The target is a bacterial aldo/keto reductase, a member of an enzyme family that typically uses NADPH to reduce carbonyl groups; the chain shown may be one domain of it. The binder is a nanobody, numbered here sequentially along the chain rather than by an antibody scheme. The structures below are computed models, and every effect on binding is a prediction drawn from them, not a measurement.

Target sequence: MFYSITLATKLYLNTQEVENNGLEKVIREHLKKSMKNLKTDYIDLYYLHRINRDIPIEDVALVMGKLIQEKQIRGWGLSQVTKETIQKAHELTPVTAVQNLYSLLERDCEDDVFPYCLDNQIGVVAFSPIASGLLSGKVTSETKFEGDDVRKFVPQLTQENIVKNQPIIDILHQFAKEKEATPAQISLAWMLHKYPNVVPIPDSKNKDRIIENLQASSITLSNEEFKKLEKALAQHQVFGHRGHNESENSDFSKKWKNK
Starting nanobody sequence: QVQLVESGGGLVQAGGSLRLSCAASGSIIALLYEGWYRQAPGKQRELVAAILFDGFIVYADSVKGRFTLSRDNAKNTVYLQMNSLKPEDTAVYYCNVMALGEYWGQGTQVTVSS

Here is the predicted structure of the unmutated complex.
């Protein structure tokens, strides 16, 4: 496997482990374990999975710079981070990619994260681009999440907020009907039209859903069609956020607490 | 920067075969999928076949059983073997790579005559 397989993995930092052993030692030990598990002596893209507020991002960036210089990793990334965090990191060691929550129901990244990343040639990956099935209609106000399903803790997926967001969902479904496409395809095509350099990651191993989502690359929205959709969506407030209600580790946790 | 170069298109009689190639150059980081789309005159571009980063392959129903997607990792090249070609397969075929960015080739014409 040469260019077509990217060896990417994620780093999780624990405050106590870093305090006991030192940040650089901890990162190097985690990387060594990851490379052993993947049976490789290098990583293409090494993500910090989430910030840890006890560990300055600048200190992480400097360690990543050493690992890049040593050719143990080819680049590094951040996940679910604010523009301020990206900028602090990037100014010390260039960031290769940022993986953030982004969909029609979670558009905060448009204000600062996306412009900054595009201006600095930082790759952007959108996770949950179909809002965990809400935009496709697979998840409705009648859907129940049982057992250990963590989606029951997501504020946008409460029955109340699904009902409140229904006008946005209905606009998307009507537009999809007019384009003879699925709502998932229109949502992905909208994202690719607005930000050609943002890469959506729809999560599925279902063959029919994979084909449906890949077909979004073939949907052409004219500028007129895109503007019509944007105008209709702008008339409606989004209720709730996509993040986990009980998460205190997100770079966005202060913003979510006020919702 | 990634550049995609398609080859293997041309004119063929119905029932014939063609093999399309897509060679990628440059550094690809965080590959999600690569494959082929096609666009007939006056029609919307449609998925033909794609291979995901983990090797899982999907085909459009219209080509299943007739087309085979494969990858030569040593040559950095994706192949679309097209057998039992029909006039309805006439289109411009585009190579597509989704990675850190979406990349398209310029297209190669496939024409299937009766």
């Amino acid at each position: 496997m040469f260019y077509s397989i990217t060896l990417a993995t994620k780093l999780y930092l624990n405050t106590q482990e870093v305090e006991n052993n030192g940040l650089e030692k901890v990162i190097r030990e985690h990387l060594k374990k990851s490379m052993k598990n993947l049976k490789t002596d290098y990583i293409d893209l090494y993500y910090l999975h989430r910030i840890n507020r006890d560990i300055p991002i600048e200190d992480v960036a400097l360690v990543m710079g050493k690992l890049i210089q040593e050719k143990q990793i080819r680049g590094w990334g951040l996940s679910q981070v604010t523009k301020e965090t990206i900028q602090k990191a990037h100014e010390l060691t260039p960031v290769t990619a940022v993986q953030n929550l982004y969909s029609l129901l979670e558009r905060d990244c448009e204000d600062d994260v996306f412009p900054y990343c595009l201006d600095n040639q930082i790759g952007v990956v959108a996770f949950s681009p179909i809002a965990s099935g809400l935009l496709s209609g697979k998840v409705t106000s009648e859907t129940k999440f049982e057992g250990d399903d963590v989606r029951k803790f997501v504020p946008q997926l409460t029955q109340e907020n699904i009902v409140k967001n229904q006008p946005i969902i209905d606009i998307l479904h009507q537009f999809a009907k007019e384009k003879e496409a699925t709502p998932a395809q229109i949502s992905l095509a909208w994202m690719l039209h607005k930000y050609p350099n943002v890469v959506p990651i729809p999560d599925s191993k279902n063959k029919d859903r994979i084909i449906e989502n890949l077909q979004a690359s073939s949907i052409t929205l004219s500028n007129e069609e895109f503007k019509k959709l944007e105008k209709a969506l702008a008339q409606h407030q989004v209720f709730g956020h996509r993040g986990h209600n009980e998460s205190e580790n997100s770079d966005f946790s202060k913003k979510w607490k006020n919702k | 920067q990634v550049q995609l170069v398609e080859s293997g298109g041309g004119l063929v009689q119905a029932g014939g075969s063609l093999r399309l190639s897509c060679a990628a150059s440059g550094s690809i980081i965080a590959l999600l999928y690569e494959g082929w789309y096609r666009q007939a005159p006056g029609k919307q571009r449609e998925l033909v076949a794609a291979i995901l980063f983990d090797g899982f392959i999907v085909y459009a129903d219209s080509v299943k059983g007739r087309f085979t997607l494969s990858r030569d990792n040593a040559k950095n090249t994706v192949y679309l073997q097209m057998n039992s070609l029909k006039p309805e397969d006439t289109a411009v075929y585009y190579c597509n790579v989704m990675a850190l960015g979406e990349y398209w080739g310029q297209g190669t014409q496939v024409t299937v005559s009766s």

The site on the target combined a nonpolar helical patch (Ile210, Ile211 and Leu214), with Ser217 and Ser218 beside it, and a loop carrying Val199 and Ile201. Lys205 and Lys207 added positive charge, and strand residues such as Gly123 and Val125 lined another part. In the starting model, the nanobody's Tyr33, Leu47, Leu52 and Val58 covered the helical patch, Leu32 and Met98 met target Val199, and Glu102 hydrogen-bonded to target Ser217. Near the target's N-terminus, Glu34 hydrogen-bonded to Tyr3, and the backbone of Ala30 to Thr6.

The first step combined L32E and Y33M in CDR1 with Y59F in CDR2. Predicted affinity fell sharply, and the starting design remained the running best. Leu32 had packed against target Val199, while Tyr33 had packed on Leu214 and hydrogen-bonded to Ser217; Tyr59 had only grazed Ile211. The model could not place the variant with confidence, so there were no new contacts to compare. One plausible reason is that Glu32 put a negative charge against a nonpolar valine, but the three edits were not separated.

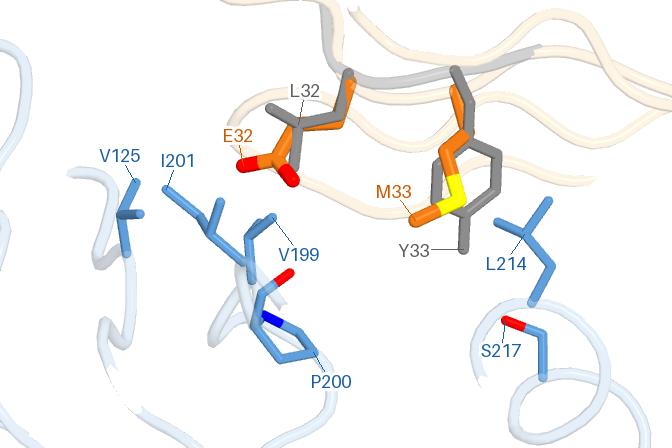
L32E and Y33M, with the variant laid onto the earlier design's pose: old side chains in gray, new ones in orange, and target residues including Val199, Leu214 and Ser217 in blue. Each close-up shows one of several predicted models, with close polar atoms joined by dashes; some don't hold up in repeat predictions, and the text doesn't count them.

The next step paired D54Y in CDR2 with G101H in CDR3. The variant ranked far worse than the running best, and neither edit was kept. Asp54 had made no steady contact with the target, and Gly101 had only brushed Val199. Even so, the model lost its confident placement of the nanobody. Both edits brought in bulky aromatic rings, which may have crowded the interface, though the earlier contacts alone would not have foretold so large a drop.

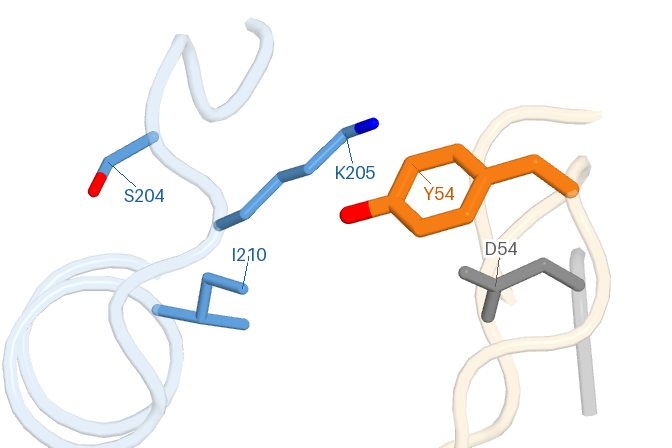
D54Y, with target residues Ser204, Lys205 and Ile210.

L31F in CDR1 was then tried alongside G101T in CDR3. The pair was predicted to weaken binding greatly, so the running best stood. Leu31 had lightly touched target Ile5 and Thr6, and Gly101 had again made only slight contact with Val199. No reliable pose emerged for the variant. Phenylalanine is nonpolar, like the leucine it replaced, so polarity does not account for a problem at position 31, and the contacts do not show which edit did the harm.

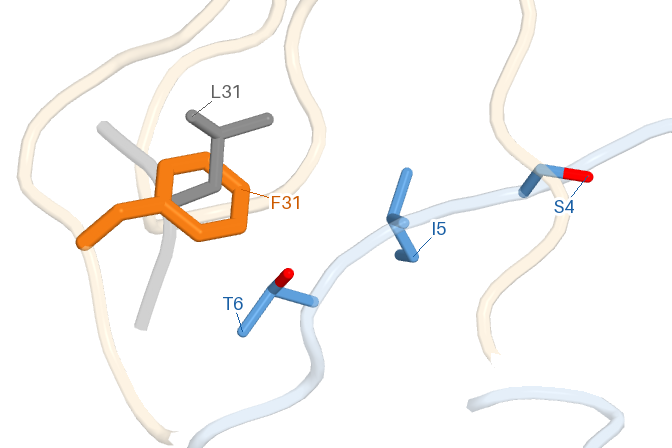
L31F, with target residues Ser4, Ile5 and Thr6.

Another step changed A30V and E34R in CDR1 together with F53I in CDR2. Predicted affinity rose, and all three edits were carried forward. The gain came despite losses: the backbone hydrogen bond from residue 30 to target Thr6 disappeared, as did the hydrogen bond from Glu34 to Tyr3, and framework residues Ala24 and Asn76 no longer packed on Tyr3. In exchange, Val30 lightly touched Thr6, Leu45, Tyr47, Ala97 and Val125, Arg34 brushed Ile5, and Ile53 brushed Thr6. Val30's larger nonpolar side chain may have suited its mostly nonpolar neighbors, but the gain belongs to the three edits as a set.

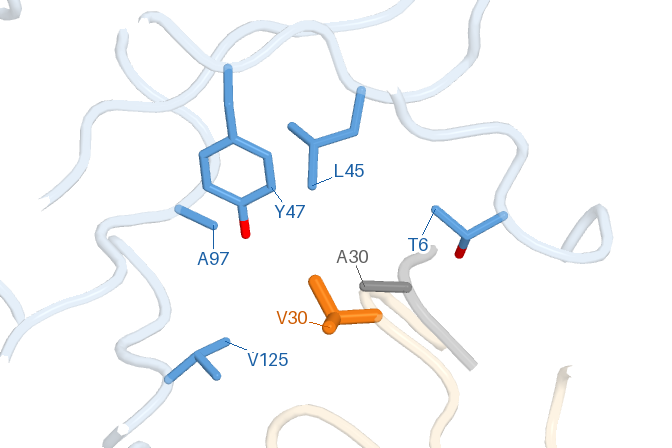
A30V, with target residues Thr6, Leu45, Tyr47, Ala97 and Val125.

I28S in CDR1 and V58I in CDR2 were made next, in that improved background. The result ranked far worse, and both were dropped. Ile28 had lightly touched target Tyr3, and Ser28 made no steady contact. Ile58 kept Val58's packing on Ile210 and Ile211 and added Lys207, while framework Arg71 gained packing and a hydrogen bond at Thr6. Against that, Phe56 lost its packing on Ile210. The contacts do not explain a fall of this size; gaining contacts did not ensure a better rank.

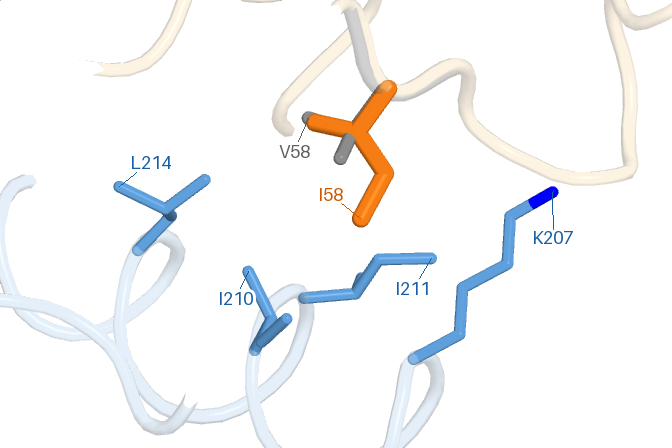
V58I, with the old binder laid onto the new pose and target residues Lys207, Ile210, Ile211 and Leu214.

The following step joined L52M in CDR2 to L100T in CDR3. This pair was predicted to boost binding, and it became part of the running best. Met52 kept the packing on target Ile210 that Leu52 had made. Thr100 held on to Gly123 but gave up Leu100's packing on Val199. On contacts alone the change looks neutral or slightly unfavorable, so the reason for the improvement is unclear, and neither edit can claim it separately.

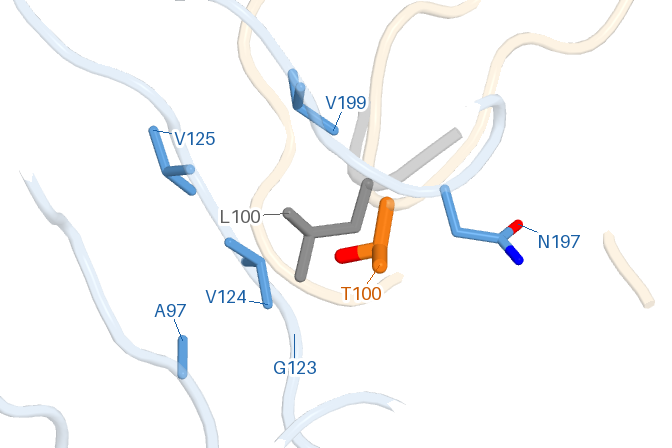
L100T, with target residues including Gly123, Val125 and Val199.

S27V in CDR1 was combined with F56M and Y59R in CDR2. Predicted affinity dropped steeply, and the running best was unchanged. Ser27 had packed against target Met1, Phe56 against Lys207 and Ile210, and Tyr59 had made slight contact with Ile211. The variant had no trustworthy pose. Arg59 would have placed a positive charge near nonpolar Ile211 in a region that already held target lysines, which may have contributed, but the other two edits could also have mattered.

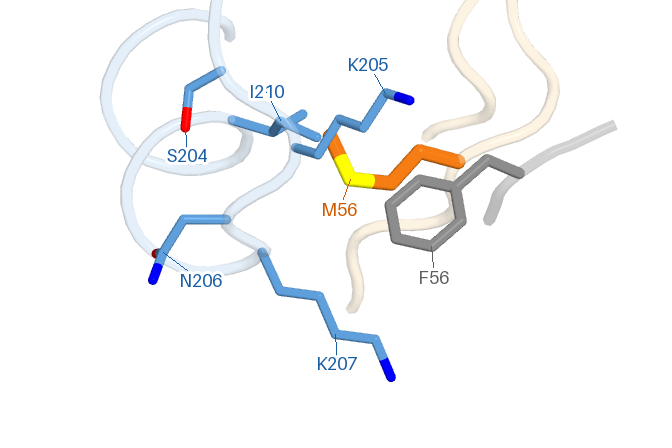
F56M, with the variant laid onto the earlier design's pose and target residues including Lys205, Lys207 and Ile210.

G26Y and I29V, both in CDR1, came together in the next step. The variant ranked worse, a plain loss rather than a collapse, and neither edit was retained. Gly26 had only touched target Phe2 and Tyr3, whereas the Tyr26 side chain packed on Ser4 and hydrogen-bonded to its backbone. Residue 29, formerly in light contact with Ile5 and Thr96, now made a backbone hydrogen bond to Thr6. Met52 exchanged its packing on Ile210 for packing on Leu214. These contacts look like gains on balance, so they leave the lower rank unexplained.

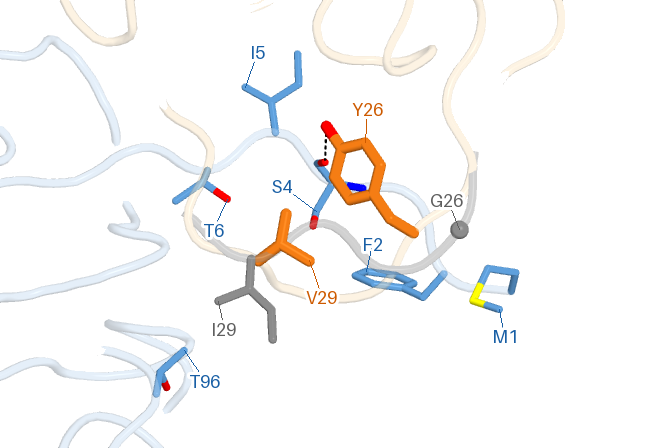
I29V and G26Y, with target residues including Phe2, Ser4, Ile5 and Thr6.

L32E was tried again, this time with F56I in CDR2. Binding was predicted to weaken greatly, and the running best kept Leu32 and Phe56. Leu32 had by now been packing on both Val199 and Ile201 of the target, and Phe56 on Lys207 and Ile210. The model again failed to settle on a dependable placement. As in the first step, a charged side chain facing nonpolar residues is a reasonable suspect, although F56I had changed as well.

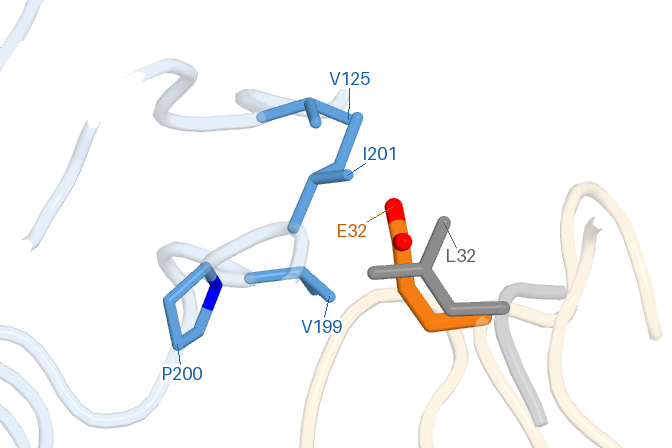
L32E, with the variant laid onto the earlier design's pose and target residues Val125, Val199, Pro200 and Ile201.

A further step made M52L and V58D in CDR2 and E102N in CDR3. It ranked far below the running best, which therefore kept its residues at all three positions. Met52 had packed on target Ile210, Val58 on Lys207, Ile210 and Ile211, and Glu102 had hydrogen-bonded to Ser217. The variant's pose was too uncertain to read. Asp58 would have set a charge beside two isoleucines, a likely poor match even with Lys207 nearby, but the loss cannot be assigned to one edit.

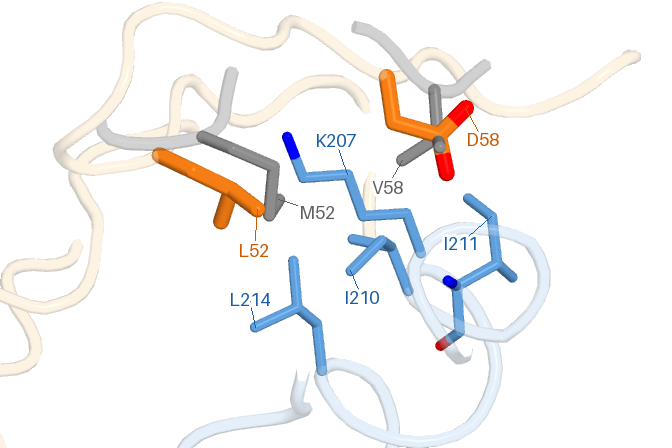
V58D and M52L, with target residues Lys207, Ile210, Ile211 and Leu214.

Y33H in CDR1 and A99R in CDR3 were then introduced. Predicted affinity was far lower, and both edits were set aside. Tyr33 had packed on target Leu214, and Ala99 had made slight contact with Val199. No pose could be relied on afterward. Histidine is smaller and more polar than tyrosine, and arginine brings charge toward a valine; either could have hurt, and the step does not tell them apart.

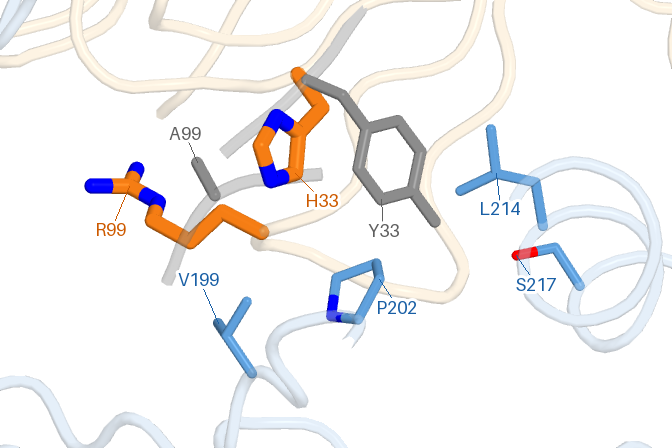
A99R and Y33H, with the variant laid onto the earlier design's pose and target residues Val199, Pro202, Leu214 and Ser217.

V58Y in CDR2 was paired with G101R in CDR3. The pair was predicted to diminish binding severely, leaving the running best as it was. Val58 had packed on target Lys207, Ile210 and Ile211, while Gly101 had lightly met Pro196, Asn197 and Val199. The model gave no firm placement. Both new side chains were much larger than the old ones, so crowding is a fair inference, with the share of each edit unknown.

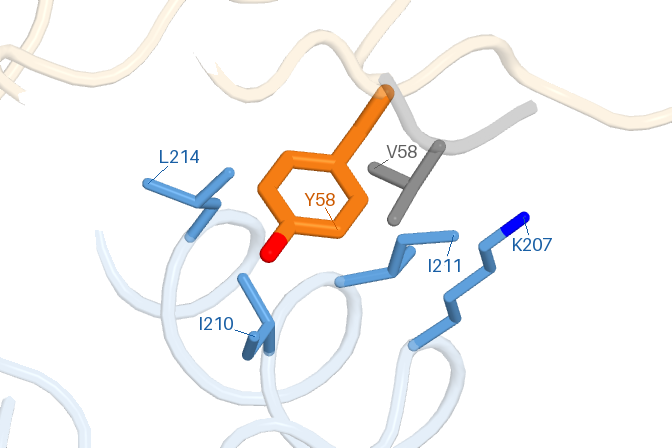
V58Y, with target residues Lys207, Ile210, Ile211 and Leu214.

The next step put G26K in CDR1 and F56S in CDR2. The outcome was far worse, and neither was kept. Phe56 had packed on target Lys207 and Ile210, but Ser56 had no steady contact; Lys26 likewise lost Gly26's slight touches on Phe2 and Tyr3. The whole pose shifted. Ser27 hydrogen-bonded to target Arg74 and Ile29 packed on Leu45 and Arg74, while Val30 lost Val125, Ile53 lost Thr6 and Trp104 lost Ser217. Serine was probably too small and polar to replace phenylalanine's packing, though G26K may have shared in the loss.

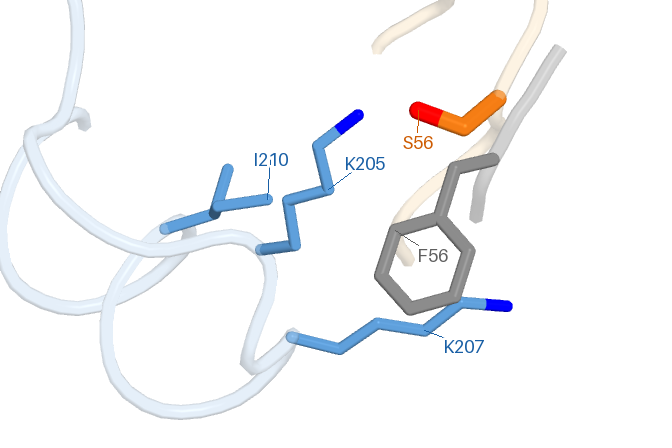
F56S, with target residues Lys205, Lys207 and Ile210.

L32V in CDR1 was combined with F56I in CDR2. Predicted affinity was higher, and both edits joined the running best. Val32 preserved Leu32's packing on target Val199 and Ile201. Ile56 kept Phe56's packing on Lys207 and Ile210 and added Lys205, while Met52 gained packing on Leu214. Nonpolar side chains at both positions probably suited these surroundings. The earlier step with L32E and the same F56I differed from this one only at position 32, so in that background valine was clearly favored over glutamate. How the gain divides between L32V and F56I remains open.

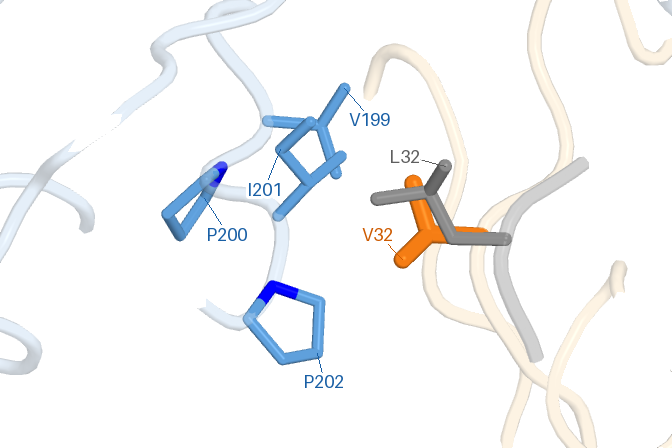
L32V, with target residues Val199, Pro200, Ile201 and Pro202.

That running best was the overall best, and it ranked far better than the starting design. It carried A30V, L32V, E34R, L52M, F53I, F56I and L100T.

Final nanobody sequence: QVQLVESGGGLVQAGGSLRLSCAASGSIIVLVYRGWYRQAPGKQRELVAAIMIDGIIVYADSVKGRFTLSRDNAKNTVYLQMNSLKPEDTAVYYCNVMATGEYWGQGTQVTVSS

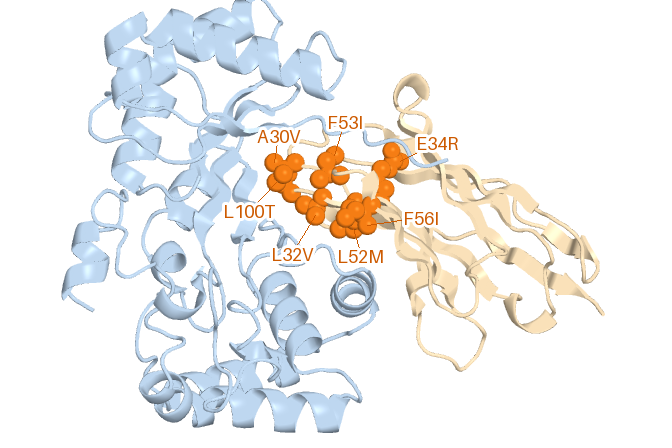
The whole final complex, with the target in pale blue, the binder in pale orange, and the side chains that differ from the start as orange spheres.

Taken together, the predictions favor a binder that covers the target's nonpolar helical patch and its Val199–Ile201 loop. Position 32 wants a compact nonpolar side chain: valine and leucine both kept the loop contacts, while glutamate is the clearest choice to avoid. Tyrosine is favored at position 33, where it packs on Leu214 and hydrogen-bonds to Ser217; methionine and histidine appeared only in failed combinations. Val58 is best left alone, since isoleucine, aspartate and tyrosine all accompanied large losses, though never as single edits.

At position 56, isoleucine served well beside Lys205, Lys207 and Ile210. Serine lost that packing, and methionine's failure came with other changes, so being nonpolar may not be enough. Met52 and Val30 belonged to improved sets and add nonpolar contact. Asp54, which formed a salt bridge with Lys205 in the final model, and Glu102, which hydrogen-bonded to Ser217, are sensible to keep. Gly101 also merits caution, because histidine, threonine and arginine there all came with steep predicted losses, again alongside other edits. Above all, added contacts are not a sufficient guide: some variants gained them and still ranked worse.